The target is a D-Ala-D-Ala carboxypeptidase family metallohydrolase from Pseudomonadota, possibly a single domain of it: MSERISPHFRRGEFACSCGCGFDTVDHGTLEILEATREHFGVPVTVTSGCRCPEYNARIGGAAHSQHKVSRAADIQVKGVDPDEVHDWIDANFPFVSLGRYDTFTHVDTRSDGPARWDG

The starting antibody Fv, numbered sequentially along each chain, is: VH: EVQLVESGGGLVQPGGSLRLSCAASGFSLSSHHLHWVRQAPGKGLEWVAYISPDGKFTSYADSVKGRFTISADTSKNTAYLQMNSLRAEDTAVYYCARLDKTRGRRRRQKVSLLLEYWGQGTLVTVSS VL: DIQMTQSPSSLSASVGDRVTITCRASQSISSYLAWYQQKPGKAPKLLIYSGSSLQSGVPSRFSGSRSGTDFTLTISSLQPEDFATYYCQQTSLFSFTFGQGTKVEIK

Computed backbone of the complex, before any changes:
């Protein structure tokens, strides 16, 4: 098992899906994920954490994606509608950036936020 | 109308404690972040702390962390700042302020965060 | 941490003058900057948000602009009620940082 980096998350959960080993996460982003986990009381899955430049390009990610700089996470909360997750983070952490998607919630700690968008 | 009223300021010895109150009316504290901002005599504004709408998440400036505690009682619609181990440099007018969000006109939006509603402030003097 | 460097720290001006105050962010904050006016003994009053948007009830002689990380508050024709201290504030991250203030005094 990978190194535990907070009460509910391990480093490997943020690893780039291509297997290159890129697996860091911004402290602020991790704090938001921990707060989300504590609030809903159920497992949070990081469906996308880090993306190296090559992998990001391969999957059609934005050139300036915050996943490329370890500031973003796409998450699902077990049994909780992505809109409910989005709305809760929006209310409690209005200074982070959020993307509303049909099957997950995107959160990032970009320095030029907060931004809001629909996927 | 939205109002915020601070109280509890006064003169205190170094090492002492005070509790400030911020009574809110015209809105519910369960719907907005509440912030404390202070201003030393003749000096600029310094952010101190915030509390989230559900009361579970707080943040503090490094200068007060470990000594100050922000809290809220939603049944009284009132936020508090418990200030312990007070120092001379904590002497200031303490304001509470509500965080508001605005949205742009475009589909993909930048959100402005602003402190539009402020209380009148309450003076805390820490002196031997 | 994002630092806000505000200049000048004070200035003297006459009624009718054009006054310019600058605030520089230590890194990009896009347009996430607000300007406040504060008179002695009063709480700060929001003037401008999002770098250039005028708050309701604020006179049109106030304007804000941005060039990169430099933000400018302009008072096109100073009025007697505009003698005050002005602060910028960024809110783009977890920290909420104010500039140190610019005192505008009567010449």
């Amino acid at each position: 098992m990978s190194e535990r980096i907070s009460p509910h998350f391990r480093r490997g959960e943020f690893a780039c899906s291509c297997g290159c080993g890129f697996d860091t996460v911004d402290h602020g982003t991790l704090e938001i994920l921990e707060a989300t986990r504590e609030h809903f009381g159920v497992p949070v899955t990081v469906t996308s954490g880090c993306r190296c430049p090559e992998y990001n390009a391969r999957i059609g990610g934005a050139a300036h994606s915050q996943h490329k700089v370890s500031r973003a996470a796409d998450i699902q909360v077990k049994g909780v509608d992505p809109d409910e997750v989005h709305d809760w983070i929006d209310a409690n952490f209005p200074f982070v950036s959020l993307g509303r998607y049909d099957t997950f919630t995107h959160v990032d700690t970009r320095s030029d936020g907060p931004a809001r968008w629909d996927g | 109308e939205v109002q915020l009223v601070e109280s509890g300021g006064g003169l205190v010895q170094p090492g002492g404690s005070l509790r400030l109150s911020c009574a809110a009316s015209g809105f519910s504290l369960s719907s907005h972040h509440l912030h404390w901002v202070r201003q030393a005599p003749g000096k600029g504004l310094e952010w101190v702390a915030y509390i989230s709408p559900d009361g579970k998440f707080t943040s503090y400036a490094d200068s007060v962390k470990g000594r100050f505690t922000i809290s809220a009682d939603t049944s009284k619609n009132t936020a508090y700042l418990q200030m312990n181990s007070l120092r001379a440099e904590d002497t200031a007018v303490y304001y509470c302020a509500r965080l508001d969000k605005t949205r742009g006109r475009r589909r993909r939006q930048k959100v402005s965060l602003l402190l539009e509603y402020w209380g009148q402030g309450t003076l805390v003097t820490v002196s031997s | 941490d994002i630092q806000m460097t505000q200049s000048p720290s004070s200035l003297s001006a006459s009624v009718g003058d054009r006054v310019t105050i600058t605030c520089r962010a230590s890194q990009s904050i896009s347009s996430y900057l607000a300007w406040y006016q504060q008179k002695p003994g009063k709480a700060p009053k929001l003037l401008i948000y999002s770098g250039s948007s005028l708050q309701s009830g604020v006179p049109s002689r106030f304007s804000g602009s941005r060039s990169g990380t430099d933000f400018t508050l302009t008072i096109s024709s100073l009025q007697p009620e505009d003698f005050a201290t002005y602060y910028c504030q960024q809110t783009s991250l977890f920290s909420f940082t104010f500039g140190q203030g610019t005192k505008v005094e009567i010449k």

All structures and effects below come from computational prediction rather than measurement, and real binding may differ.

The first step combines heavy-chain Ser52Phe with light-chain Tyr32Arg. Ser52 grazes target Asn92, while Tyr32 lies against target Asp112, Gly113 and Pro114 and hydrogen-bonds to the Pro114 backbone. The pair is expected to hurt, and the starting design remains the parent. No reliable binding mode emerges. Phenylalanine may crowd Asn92, or arginine may be too long for the target loop.

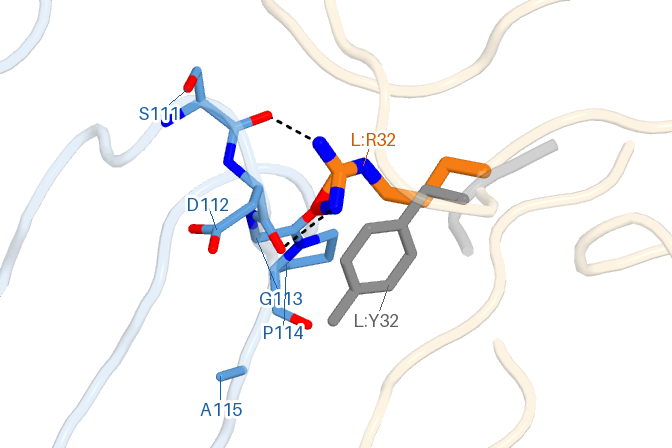
Light-chain Tyr32Arg beside target Ser111 to Ala115, with the old side chain gray, the new one orange and the target blue. Each close-up shows one of several predicted models, with close polar atoms joined by dashes; the text follows the consensus of the predictions, so the two can differ.

Next comes heavy-chain Gln109Ser in CDR-H3, where glutamine forms a backbone-to-backbone hydrogen bond with target Arg116. The swap is expected to help and is carried forward. Serine keeps that bond, heavy-chain Arg103 now meets Arg116, and heavy-chain Arg107 gains a backbone bond to target Asp118. A smaller side chain probably lets the loop settle along this target strand.

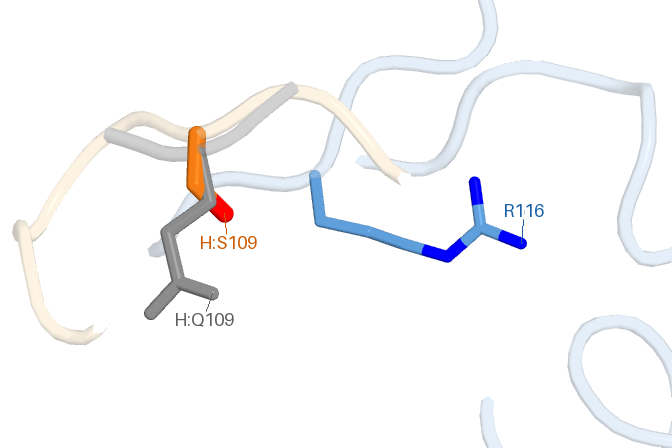
Heavy-chain Gln109Ser with target Arg116.

Heavy-chain Pro53Gly/Leu99Asn replaces a CDR-H2 proline resting on target Ala91 and Asn92 and a CDR-H3 leucine that skims target Pro94. This is expected to hurt badly, so the parent stands. The complex cannot be placed with confidence. Glycine may loosen CDR-H2, and asparagine may be too polar for its surroundings.

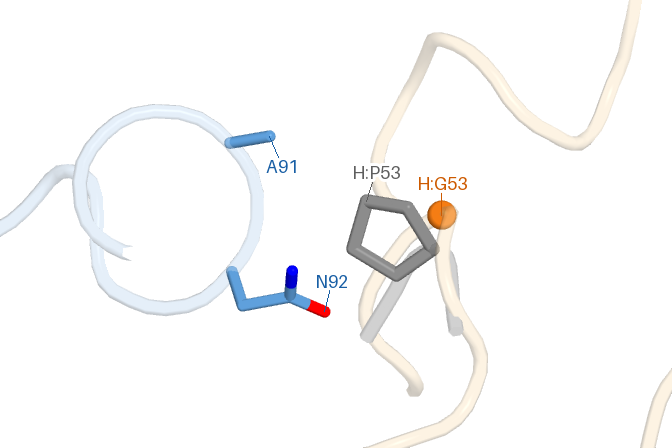
Heavy-chain Pro53Gly, laid onto the parent's pose, with target Ala91 and Asn92.

Heavy-chain Leu113Phe alters a CDR-H3 residue nestled against target Pro94, Phe95 and Pro114. A large penalty is expected, and leucine stays. The variant has no dependable pose, suggesting that this hydrophobic site cannot accommodate a rigid aromatic ring.

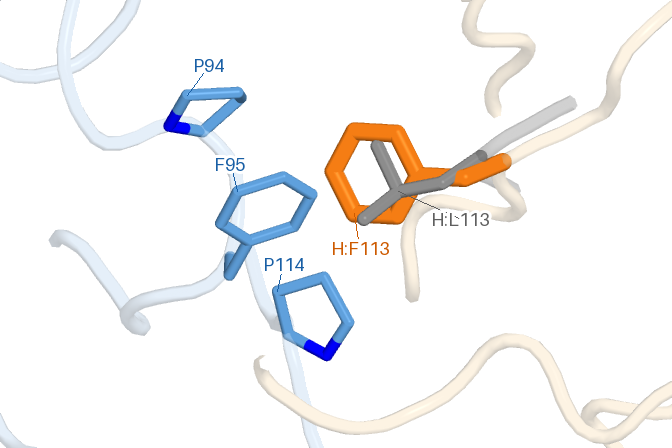
Heavy-chain Leu113Phe with target Pro94, Phe95 and Pro114.

The following step joins heavy-chain Tyr50Phe and light-chain Tyr32Asn. Tyr50 contacts target Phe95, and Tyr32 covers target Asp112 to Pro114, bonding to the Gly113 and Pro114 backbones. Together the swaps are expected to help greatly, and both enter the parent. Phe50 retains the Phe95 contact, while Asn32 keeps only the Gly113 bond. Heavy-chain Phe57 reaches target Glu31, and heavy-chain Arg103 sits near the like charge of target Arg116. Dropping a hydroxyl may suit the nonpolar Phe95 patch, and a compact amide may fit the loop more easily, but neither swap can be credited alone.

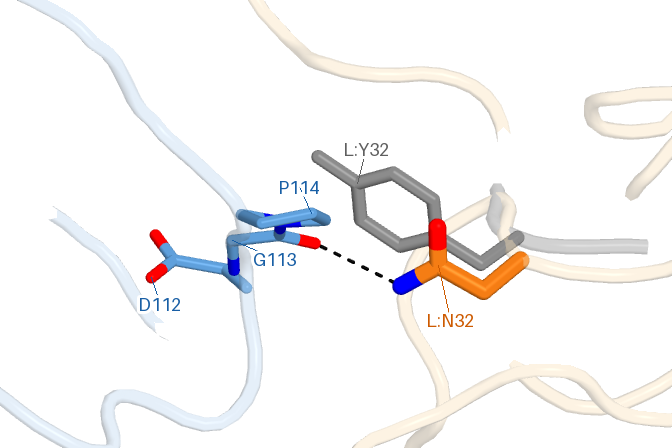
Light-chain Tyr32Asn with target Asp112, Gly113 and Pro114.

In heavy-chain Pro53Gln/Ser109Asp, the outgoing proline touches target Ala91 and Asn92, and the serine is backbone-bonded to target Arg116. The combination is expected to hurt severely and is dropped. Its placement on the target is uncertain. A second setback involving Pro53 hints that its rigidity matters, although aspartate could also disturb the strand pairing near target Asp118.

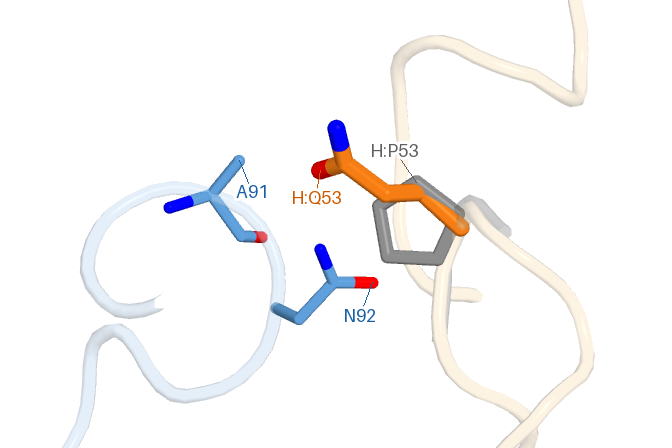
Heavy-chain Pro53Gln, laid onto the parent's pose, with target Ala91 and Asn92.

Heavy-chain Arg108Tyr exchanges a CDR-H3 residue that leans on target Trp117 and lies close to the positive charge of target Arg110. Little change is expected, and the parent is retained. Tyrosine removes the charge pairing and touches target Ala115 and Trp117, but heavy-chain Ser52 loses its packing against target Asn92. The gains and loss may cancel.

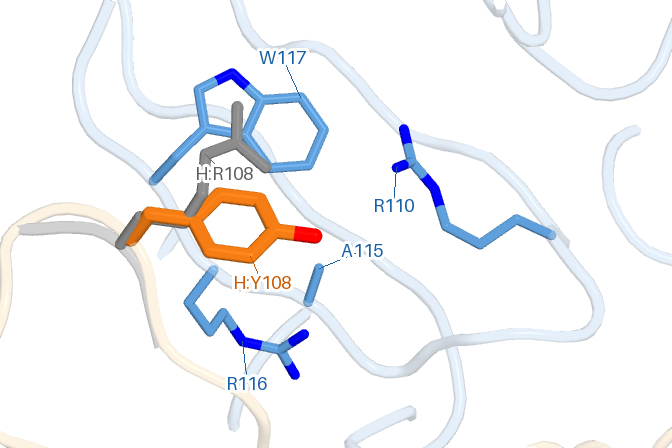
Heavy-chain Arg108Tyr with target Arg110, Ala115, Arg116 and Trp117.

Heavy-chain Thr102Arg/Leu114Met changes two CDR-H3 residues with no consistent target contact. The pair is expected to help, and this variant becomes the parent. Neither new side chain engages the target steadily, though light-chain Phe96 now meets target Phe95. The contacts do not explain the gain directly, and a shift in loop shape is only a possibility.

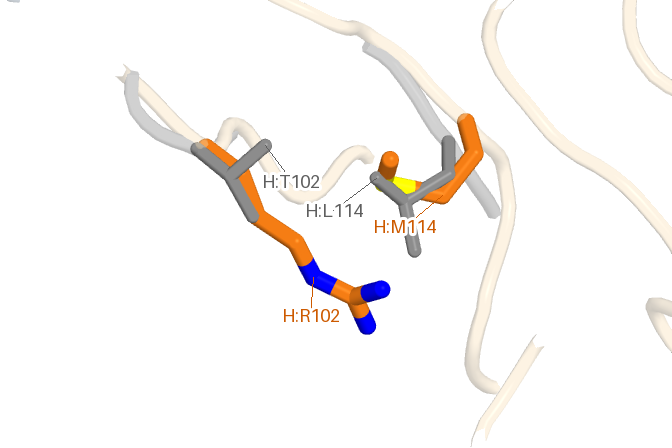
Heavy-chain Thr102Arg/Leu114Met, with no target residue close enough to be drawn.

Heavy-chain Leu34Met/Arg108Tyr pairs a CDR-H1 position lacking stable target contact with the arginine beside target Arg110 and Trp117. The expected effect is neutral, and neither swap is kept. Met34 also makes no lasting contact, and Tyr108 again meets target Ala115 and Trp117. Heavy-chain Lys110 trades contact with target Pro114 for a bond to the target Asp112 backbone, apparently an even exchange.

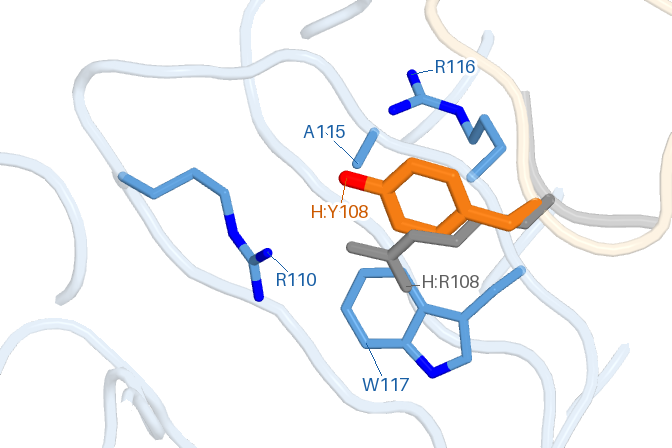
Heavy-chain Arg108Tyr with target Arg110 and Ala115 to Trp117.

Light-chain Ser28Asn/Phe96Tyr involves a CDR-L1 serine that brushes target Ser111 and a CDR-L3 ring set against target Phe95. This is expected neither to help nor to hurt, leaving the parent in place. Asn28 remains marginal, and Tyr96 hardly reaches Phe95. Heavy-chain His33 shifts its packing from Phe95 to target Asn92, heavy-chain Ser52 loses its hold on Asn92, and heavy-chain Arg107 gains packing with target Asp118. Contacts seem to be redistributed without net benefit.

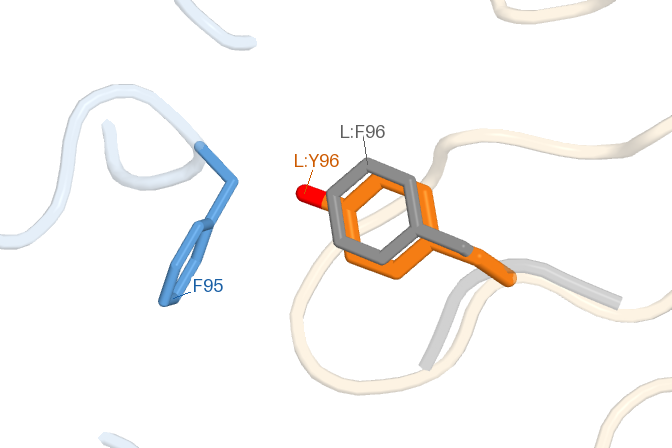
Light-chain Phe96Tyr with target Phe95.

Heavy-chain Lys110Arg modifies a CDR-H3 side chain lying against target Pro114. No real difference is expected, so lysine remains. Arginine instead touches target Gly113 and hydrogen-bonds to the Asp112 and Gly113 backbones. These bonds may merely make up for the lost proline contact.

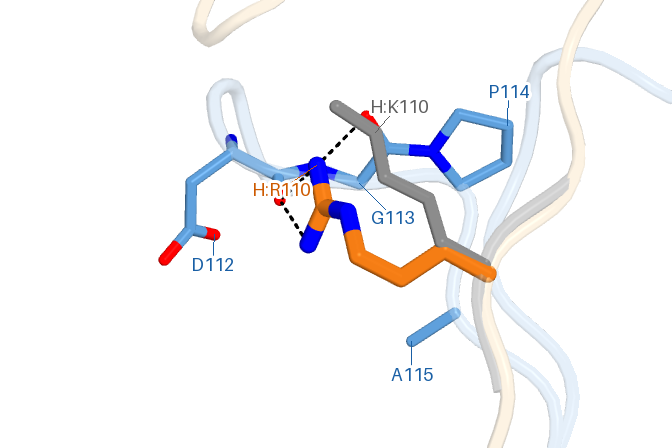
Heavy-chain Lys110Arg with target Asp112 to Ala115.

Heavy-chain Ser52Gly/Phe57Met falls in CDR-H2, where serine touches and hydrogen-bonds to target Asn92 and phenylalanine contacts target Glu31 and Phe93. The step is expected to make little difference and is not adopted. Glycine only grazes Asn92, and methionine keeps just Phe93. Light-chain Phe94 also reaches Phe93, perhaps compensating, while heavy-chain Lys110 moves from target Pro114 to the Asp112 backbone.

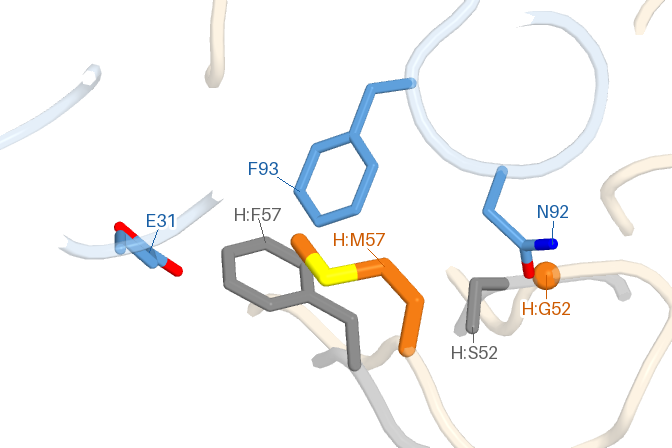
Heavy-chain Ser52Gly/Phe57Met with target Glu31, Asn92 and Phe93.

Another step couples heavy-chain Leu99Arg with light-chain Ser28Ala, at positions that lightly touch target Pro94 and Ser111, respectively. It is expected to hurt a great deal, and the parent is unchanged. No convincing complex forms. Since light-chain position 28 tolerated asparagine, the likelier cause is a long, charged side chain beside the hydrophobic Pro94 and Phe95.

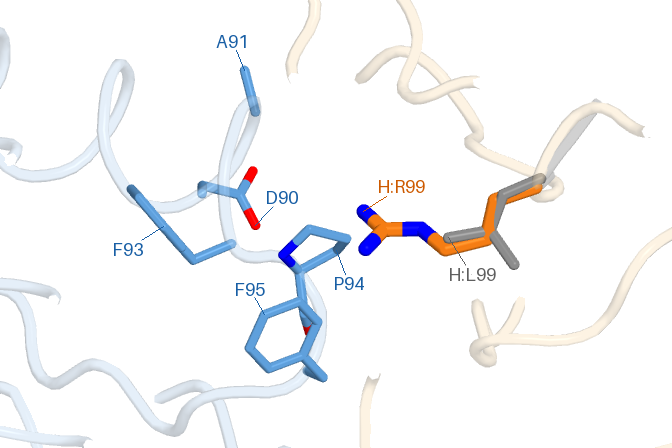
Heavy-chain Leu99Arg, laid onto the parent's pose, with target Asp90, Ala91 and Phe93 to Phe95.

Heavy-chain Arg108Tyr is then applied alone to the current parent, again replacing the arginine near target Arg110 and Trp117. Predicted binding is essentially unchanged, and arginine stays. Tyrosine contacts target Ala115 and Trp117, and heavy-chain Lys110 once more leaves target Pro114 for the Asp112 backbone. The nearby like charges therefore seem to cost little.

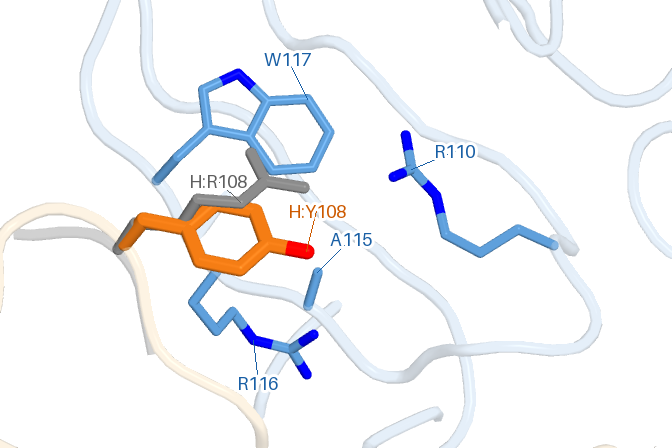
Heavy-chain Arg108Tyr beside target Arg110, Ala115, Arg116 and Trp117.

Heavy-chain Leu99Phe/Leu113Val enlarges the leucine that skims target Pro94 and shortens the one contacting both Pro94 and Phe95. The swaps are expected to hurt and are not retained. Phe99 reaches both target residues, Val113 keeps only Pro94, and heavy-chain Lys101 gains contact with Pro94. However, heavy-chain Ser52 and Asp54 lose hydrogen bonds to target Asn92 and Trp88, respectively, and light-chain Leu93 leaves Phe95. Moving bulk between these positions probably unsettles the surrounding interface.

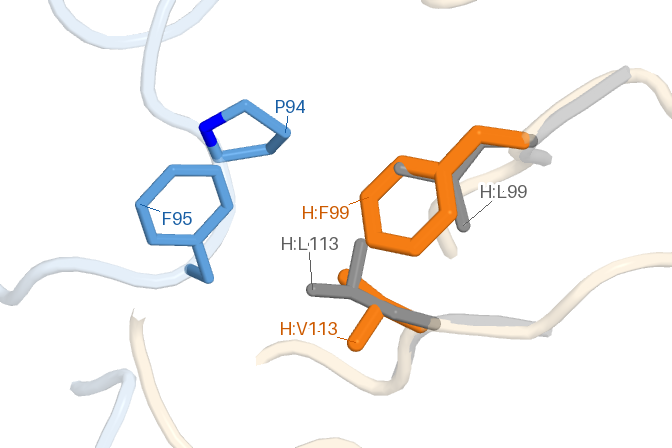
Heavy-chain Leu99Phe/Leu113Val with target Pro94 and Phe95.

The best design carries heavy-chain Tyr50Phe/Thr102Arg/Gln109Ser/Leu114Met and light-chain Tyr32Asn. It has a confidently modelled interface and is expected to bind far better than the start: VH: EVQLVESGGGLVQPGGSLRLSCAASGFSLSSHHLHWVRQAPGKGLEWVAFISPDGKFTSYADSVKGRFTISADTSKNTAYLQMNSLRAEDTAVYYCARLDKRRGRRRRSKVSLMLEYWGQGTLVTVSS VL: DIQMTQSPSSLSASVGDRVTITCRASQSISSNLAWYQQKPGKAPKLLIYSGSSLQSGVPSRFSGSRSGTDFTLTISSLQPEDFATYYCQQTSLFSFTFGQGTKVEIK

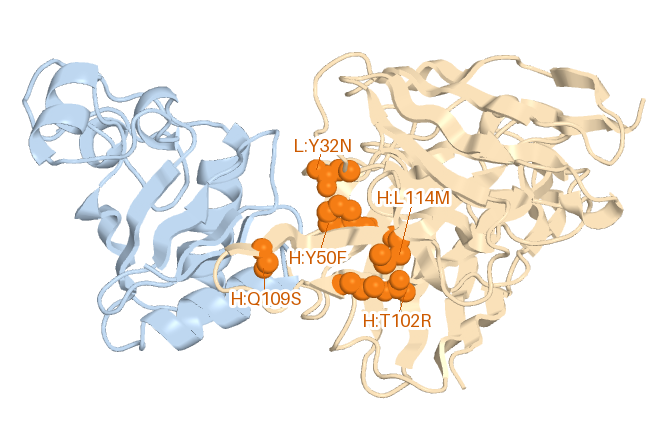
The final complex, with the target pale blue, the binder pale orange and side chains that differ from the start as orange spheres.

The predictions favor well-fitted, largely nonpolar packing around target Pro94 and Phe95, supplied by heavy-chain His33, Phe50 and Leu113 and light-chain Leu93, Phe94 and Phe96. Beside this patch, heavy-chain Pro53 rests on target Ala91 and Asn92, Asp54 bonds to target Trp88, and Lys101 forms a salt bridge with target Asp90. Along target Pro114 to Asp118, they favor backbone pairing through heavy-chain Arg107, Ser109 and Val111, with serine preferred to glutamine at 109. A compact polar residue at light-chain 32 appears to suit the target Gly113 backbone. Heavy-chain 108 accepts arginine or tyrosine, and 110 accepts lysine or arginine.

The clearest thing to avoid is an aromatic ring at heavy-chain 113. With less certainty, because the swaps came in pairs, the predictions also disfavor replacing heavy-chain Pro53 or Leu99, introducing phenylalanine at heavy-chain 52, valine at 113 or aspartate at 109, and placing arginine at light-chain 32.